Substitutions in a Minibinder Against Flagellar FliJ

The binder covers a mostly helical surface of the flagellar protein FliJ from Ruegeria, formed by the N-terminal stretch and a segment much later in the chain. Hydrophobic side chains lie there among positively charged lysine and arginine.

Target sequence: MTRAKLRDLAAVTAASFEREFQKLKPILEAESRIQAQISALNAQVAQTASDAAQTPGYQIAGADVLWHGWESRTRRDLNTELARVRSRKLAMMEDLRRAFGRKQAVESLQRDQETALRIARARKLINQ

The starting design, a 64-residue minibinder, meets this surface with helices 1 and 2: MSVKIDTSKIETDDDIIDVFIALMKAGDDDANEAIDMLLDVLFDDDLDDDEKVERAKEIIEEFQ

Co-folded model of the target and the binder:
């Protein structure tokens, strides 16, 4: 195996790994955004409960029902989207692991070749 | 496989690397499986260079 050919292979596997990583980045960002929206919803639920507890006898007929309906639909929609993003994340993690494994294997071949060349050069100098 | 490889042109380890790169560019499921099998051949210390070439040709023929 020539050093130039093995270097070309190393470049291709490194580029493939980088491409898979770039595909994963927006999926991680989407997961983070949806989690932040769920946290904001949880904060709204907690604030609404606190407001109701601090206003004894306060009831707006129908408004609390509309609020709970909206909250339930919104939570369901966010959880559905989170599940879709996580399913996509798992599939892309598998692709990334494979690309990384190939990159690491080729880098190991490069190290082994470099070691063999150093040993051969040292033996040649001894036999001068 | 979405790429067609002439196995009669696989004569050396450098030719195995050219095949590997072509399969990486193709990127389909069959090409990915062939790549993983070719990596196993390259790491197999029990195979000499001629045996590695013959094993690589066998692997590629399985996917064509």
């Amino acid at each position: 195996m020539t050093r130039a050919k093995l270097r070309d292979l190393a470049a291709v596997t490194a580029a493939s790994f980088e491409r898979e990583f770039q595909k994963l980045k927006p999926i991680l960002e989407a997961e983070s955004r949806i989690q932040a929206q769920i946290s904001a919803l949880n904060a709204q639920v907690a604030q609404t409960a606190s407001d109701a507890a601090q206003t004894p006898g306060y009831q707006i007929a129908g408004a609390d029902v509309l609020w709970h309906g909206w909250e339930s639909r919104t939570r369901r929609d966010l959880n559905t989207e989170l599940a879709r993003v996580r399913s996509r994340k798992l599939a892309m993690m598998e692709d990334l692991r494979r690309a990384f494994g190939r990159k690491q294997a080729v880098e190991s071949l490069q190290r082994d070749q470099e070691t063999a060349l150093r040993i051969a050069r040292a033996r040649k100098l001894i036999n001068q | 496989m979405s790429v067609k490889i002439d196995t009669s042109k696989i004569e050396t380890d450098d030719d195995i690397i050219d095949v590997f790169i072509a399969l990486m560019k193709a990127g389909d499921d069959d090409a990915n499986e062939a790549i993983d099998m070719l990596l196993d051949v390259l790491f197999d210390d029990d195979l000499d260079d001629d045996e590695k070439v013959e094993r690589a040709k066998e692997i590629i023929e399985e996917f064509q």

All structures and binding outcomes here come from computation rather than experiment. Each mutant carries one binder substitution and is compared with the incumbent, the best design so far.

Problem: D14 on helix 1 hydrogen-bonds to the backbone and side chain of target T2 and touches target K5. What does D14E do?

Solution: The mutant comes out behind in the prediction and is dropped. It cannot be placed reliably on the target, so no contacts explain the cost of the longer acid.

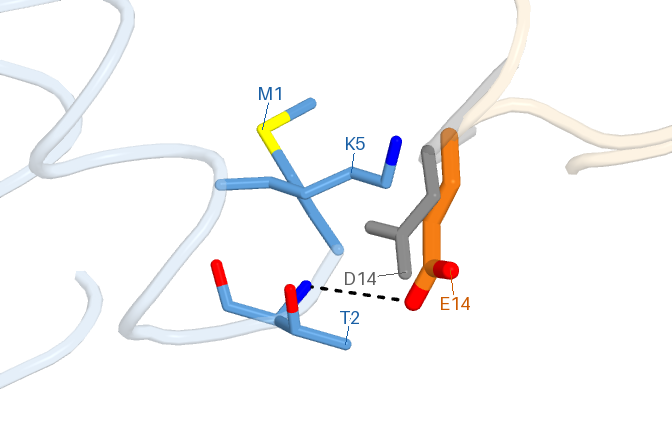
D14E, with the old side chain in gray, the new one in orange and target M1, T2 and K5 in blue. Throughout, dashed lines are the polar contacts of just the one model drawn; some don't hold up in repeat predictions, and the text doesn't count them.

Problem: I17 on helix 1 rests against target M1, K5 and L9. How does I17A fare?

Solution: It is predicted to bind more tightly and becomes the incumbent. Alanine keeps target M1 and K5 but leaves L9, and binder N32 loses touch with target R98. A smaller side chain may let the helix sit more comfortably.

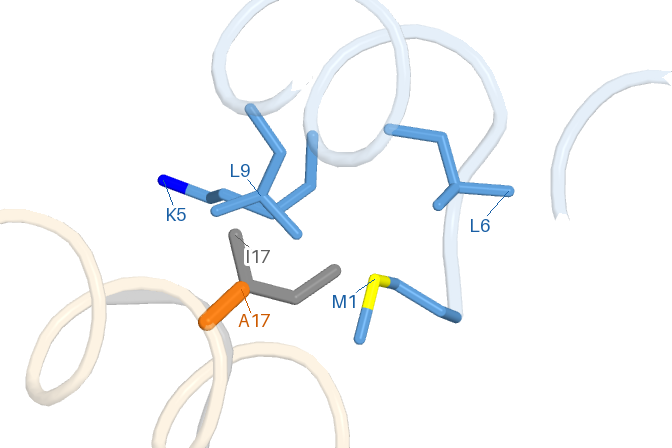
I17A beside target M1, K5, L6 and L9.

Problem: M24 on helix 1 lies against target V12 and T13. What follows from M24F?

Solution: Predicted binding is much weaker, and methionine stays. No dependable bound arrangement emerges; perhaps a rigid ring cannot fit where a flexible chain does.

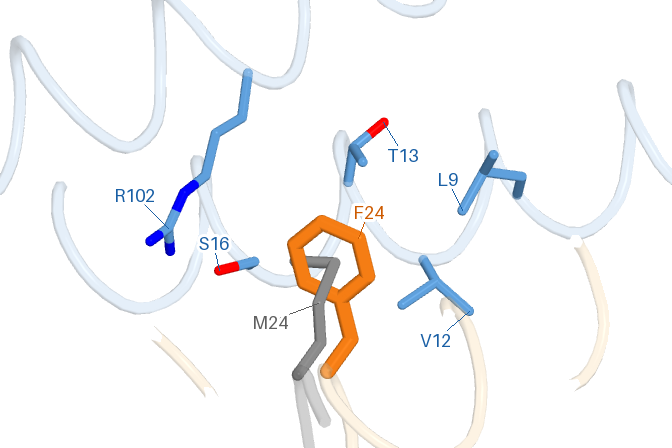
M24F among target L9, V12, T13, S16 and R102.

Problem: L39 on helix 2 touches target R102 and A105. What happens with L39Y?

Solution: This mutant falls far behind in the prediction. Tyrosine keeps only target A105. Binder N32 loses a hydrogen bond to target R102, and binder L42 and F43 lose contacts too, despite gains on helix 1. The ring probably disturbs the seating of helix 2.

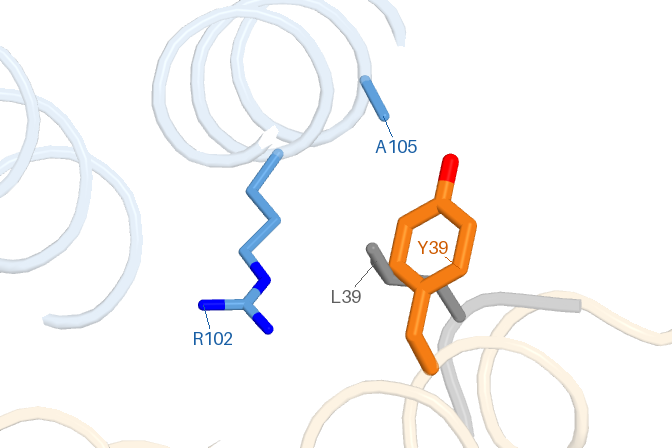
L39Y with target R102 and A105.

Problem: The incumbent's A17 touches target M1 and K5. How does A17Q compare?

Solution: It is predicted to bind much more weakly, and its position on the target is uncertain. Glutamine is longer and more polar than alanine, and may be hard to accommodate in a close-fitting spot.

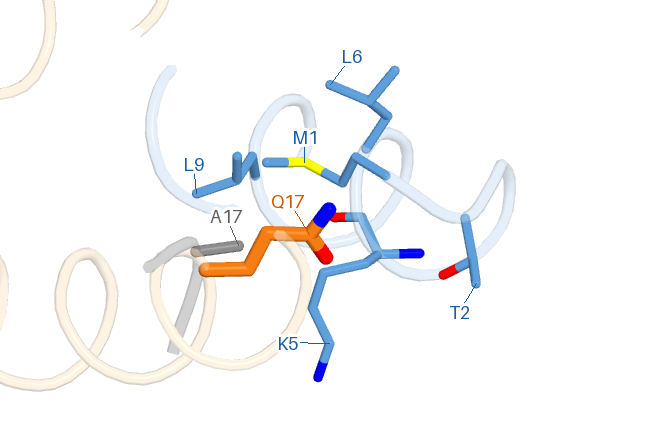
A17Q laid onto the earlier design's pose, near target M1, T2, K5, L6 and L9.

Problem: D36 on helix 2 forms a salt bridge with target R102. What is the effect of D36G?

Solution: The prediction puts it far behind, without a trustworthy model of the complex. Glycine removes the negative charge and tends to destabilize helices, and either could account for the loss.

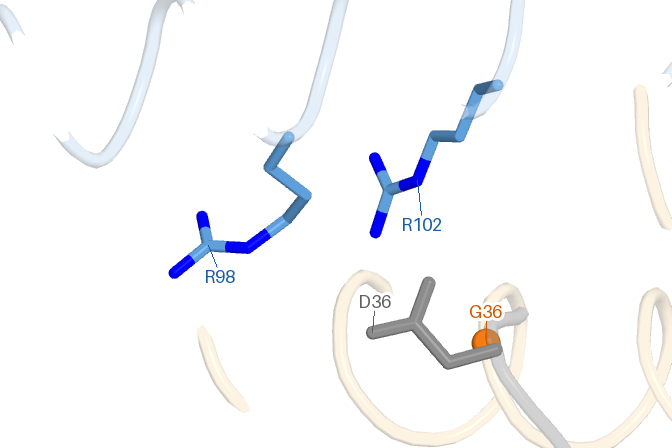
D36G near target R98 and R102.

Problem: Binder D14 still hydrogen-bonds to target T2 and touches target K5. What does D14N bring?

Solution: The mutant is predicted to bind much more weakly. Asparagine touches target M1 and K5 and keeps the bond to the T2 backbone, but not to its side chain. Whether that or the missing charge matters is unclear from this mutant.

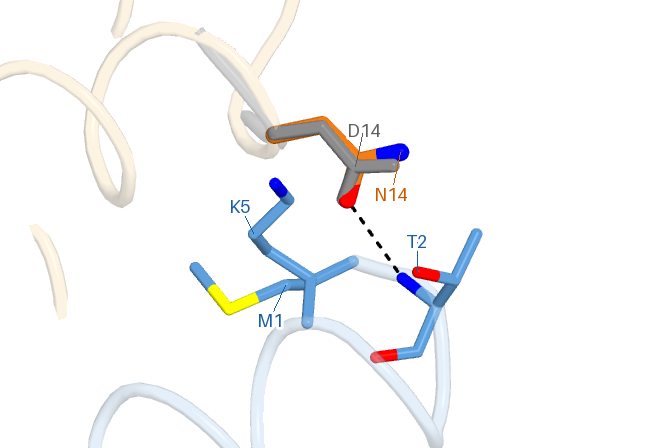
D14N beside target M1, T2 and K5.

Problem: I21 on helix 1 sits against target L9 and V12. Where does I21S land?

Solution: It lands far behind in the prediction, with no reliable placement. Small, polar serine is probably a poor cover for these hydrophobic target residues.

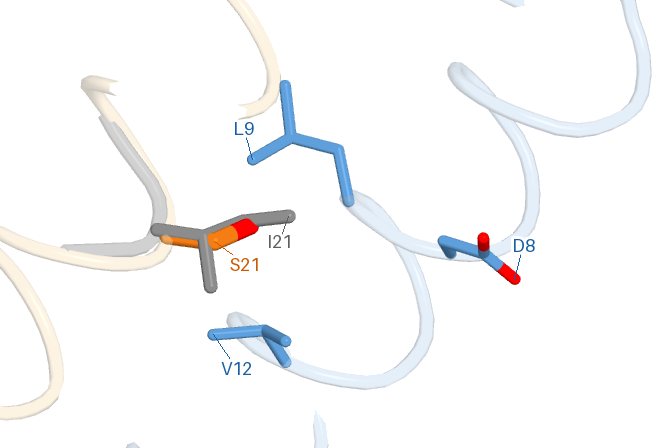
I21S with target D8, L9 and V12.

Problem: Binder M24 contacts target V12 and T13. How does M24L turn out?

Solution: It comes out ahead in the prediction, so M24L joins I17A in the incumbent. Leucine touches just target V12. The gain may reflect a hydrophobic side chain that fits while having less flexibility to lose than methionine.

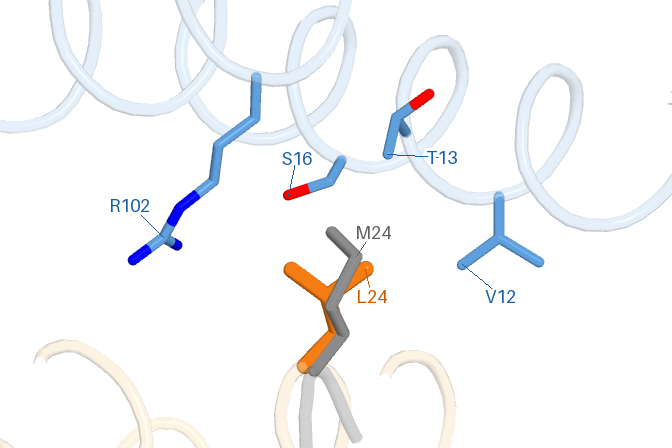
M24L near target V12, T13, S16 and R102.

Problem: F20 on helix 1 leans on target L9. What does F20W change?

Solution: Predicted binding is about the same, and phenylalanine stays. Tryptophan reaches target T13 and R102 as well as L9, and binder L24 gains target T13. There seems to be room for the larger ring, but little reward.

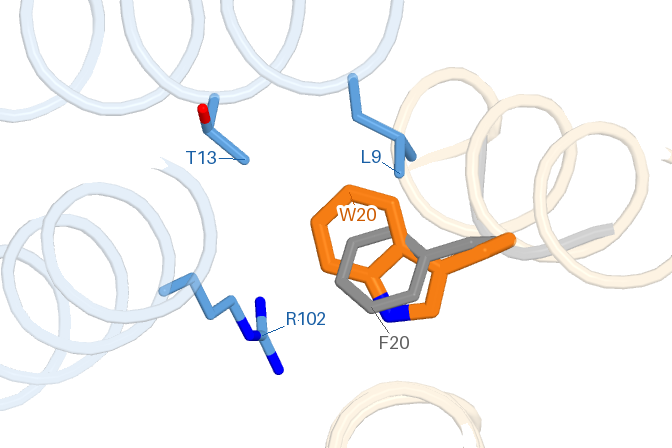
F20W with target L9, T13 and R102.

Problem: Binder I21 touches target L9 and V12. What comes of swapping it for its isomer, I21L?

Solution: The mutant is predicted to bind much more weakly, and its bound arrangement is unresolved. Leucine is similarly hydrophobic, so isoleucine's shape, branched next to the backbone, probably matters.

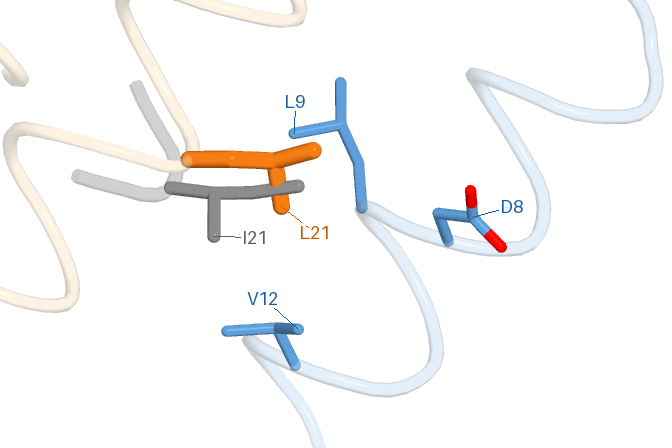
I21L beside target D8, L9 and V12.

Problem: F43 on helix 2 lies against target A105, S108 and L109. How does F43K do?

Solution: Tighter binding is predicted, and F43K is carried forward. Lysine keeps target A105 and L109, while binder L24 gains target T13 and S16. Lysine's carbon chain may supply enough packing while its charged tip faces water.

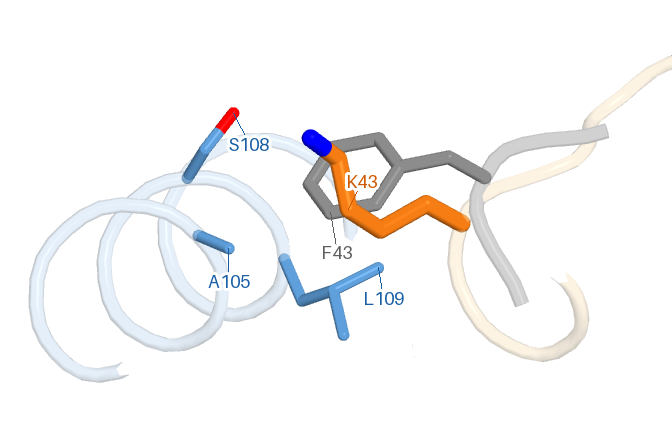
F43K with target A105, S108 and L109.

Problem: In the new incumbent, D14 retains its hydrogen bonds to target T2 and its contact with target K5. What does D14T do?

Solution: It comes out about level in the prediction and is not adopted. Threonine touches only target K5, binder D13 gains a hydrogen bond to the target M1 backbone, and binder D18 loses its packing against K5. Neither the charge nor the T2 bonds appear essential here, which leaves the D14N result unexplained.

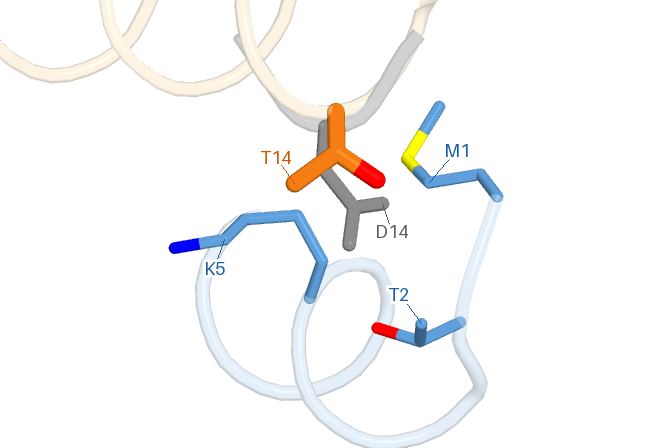
D14T near target M1, T2 and K5.

Problem: Binder L39 rests on target R102 and A105. What results from L39W?

Solution: Much weaker binding is predicted. Tryptophan touches target A105, V106 and L109 but leaves R102. Binder D13 gains a bond to target M1, yet binder F20 and L24 lose target T13, and L24 also loses target S16. Bulk here may shift both binder helices.

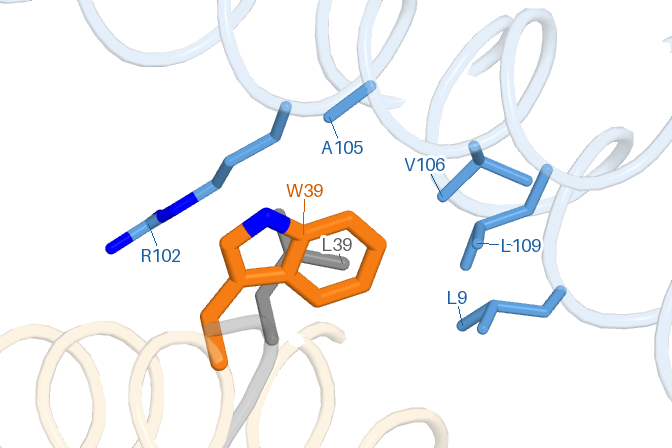
L39W among target L9, R102, A105, V106 and L109.

Problem: D18 on helix 1 lies against target K5 and forms a salt bridge with it. How does D18Q compare?

Solution: The prediction is essentially unchanged, so aspartate remains. Glutamine hydrogen-bonds to target K5, which apparently makes up for the salt bridge.

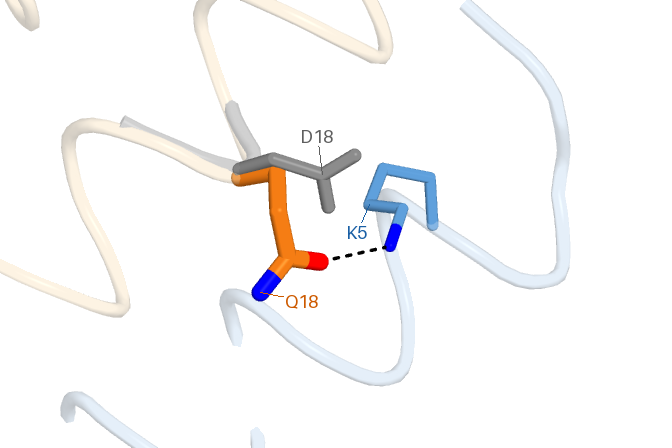
D18Q beside target K5.

Problem: Binder L24 touches target V12, T13 and S16. What happens with L24F?

Solution: It comes out far behind in the prediction. Phenylalanine touches the same residues, while binder D18 loses packing against target K5 and binder N32 shifts its packing from target R98 to R102. As with M24F, the ring may be too bulky or rigid.

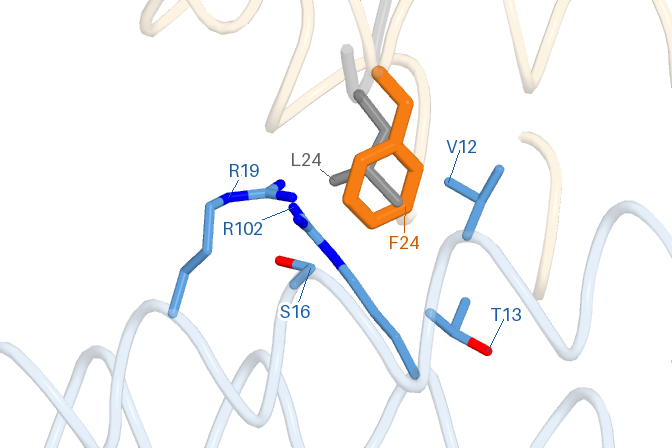
L24F among target V12, T13, S16, R19 and R102.

Problem: I35 on helix 2 contacts target R102. What is the effect of I35V?

Solution: Mutant and incumbent are predicted to bind about equally, and isoleucine stays. Valine still reaches target R102, so the extra carbon seems dispensable.

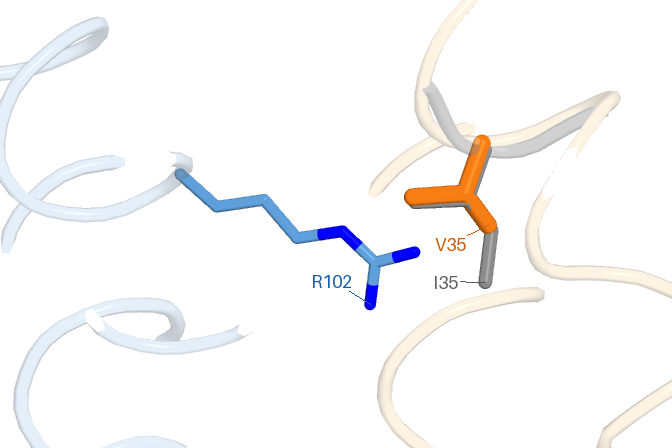
I35V with target R102.

Problem: Binder L39 sits against target R102 and A105. How does L39E fare?

Solution: It is predicted to bind much more weakly. Glutamate touches only target A105 and forms no salt bridge with R102. Binder A17 loses a regained contact with target L9, and binder F20 and L24 lose target T13. Like tyrosine and tryptophan, glutamate gives up R102, suggesting that leucine's fit against the arginine matters.

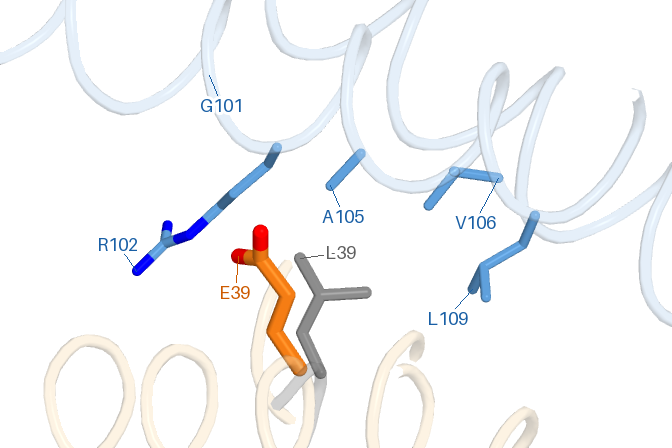
L39E near target G101, R102, A105, V106 and L109.

Problem: Binder D14 hydrogen-bonds to target T2 and touches target K5. What does D14E do alongside I17A, M24L and F43K?

Solution: This time it comes out about even in the prediction, and the incumbent stands. Glutamate keeps those interactions and adds target M1. Binder D13 gains a bond to the M1 backbone, while binder D18 loses packing against target K5. Since D14E set the starting design back, its effect seems to depend on the rest of the binder.

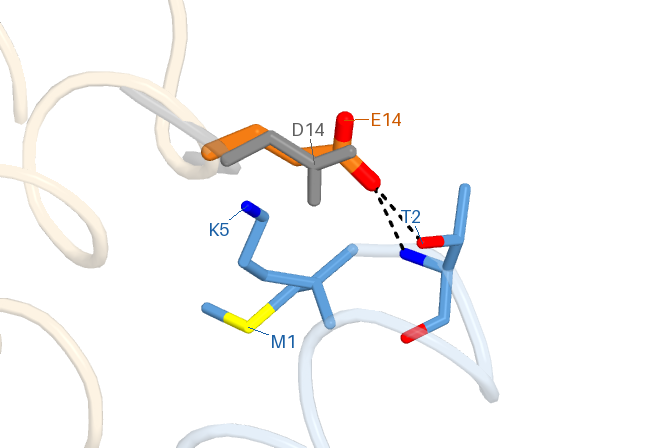
D14E with target M1, T2 and K5.

The best design carries I17A, M24L and F43K. It comes out far ahead of the start in the prediction, and its interface is modelled with confidence.

Final sequence: MSVKIDTSKIETDDDIADVFIALLKAGDDDANEAIDMLLDVLKDDDLDDDEKVERAKEIIEEFQ

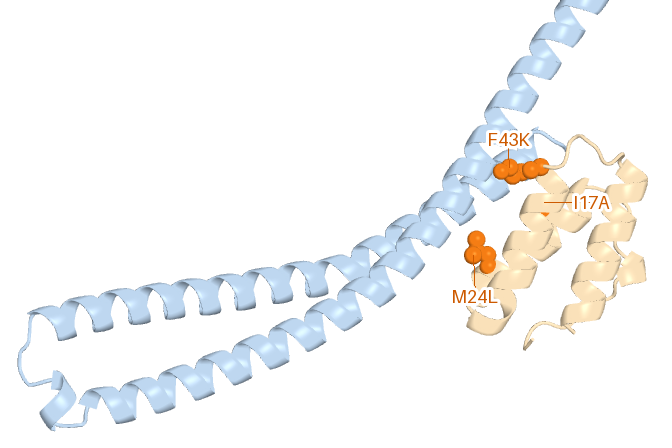
The final complex, with the target in pale blue, the binder in pale orange and the side chains that differ from the start as orange spheres.

What does this target want from a binder? On helix 1, the predictions favor hydrophobic side chains of the right size and shape: small alanine at 17 against target M1, K5 and L9, isoleucine at 21 over target D8, L9 and V12, and leucine at 24 against target V12, T13 and S16. On helix 2, they favor aspartate at 36 and leucine at 39, which join binder N32 and I35 around target R102, and lysine over phenylalanine at 43.

The predictions tolerate glutamine at binder position 18, tryptophan at 20, valine at 35 and, in the final background, threonine or glutamate at 14. They argue against asparagine at 14, glutamine at 17, serine or leucine at 21, phenylalanine at 24, glycine at 36, and large rings or glutamate at 39. Reaching more target residues does not by itself bring tighter predicted binding.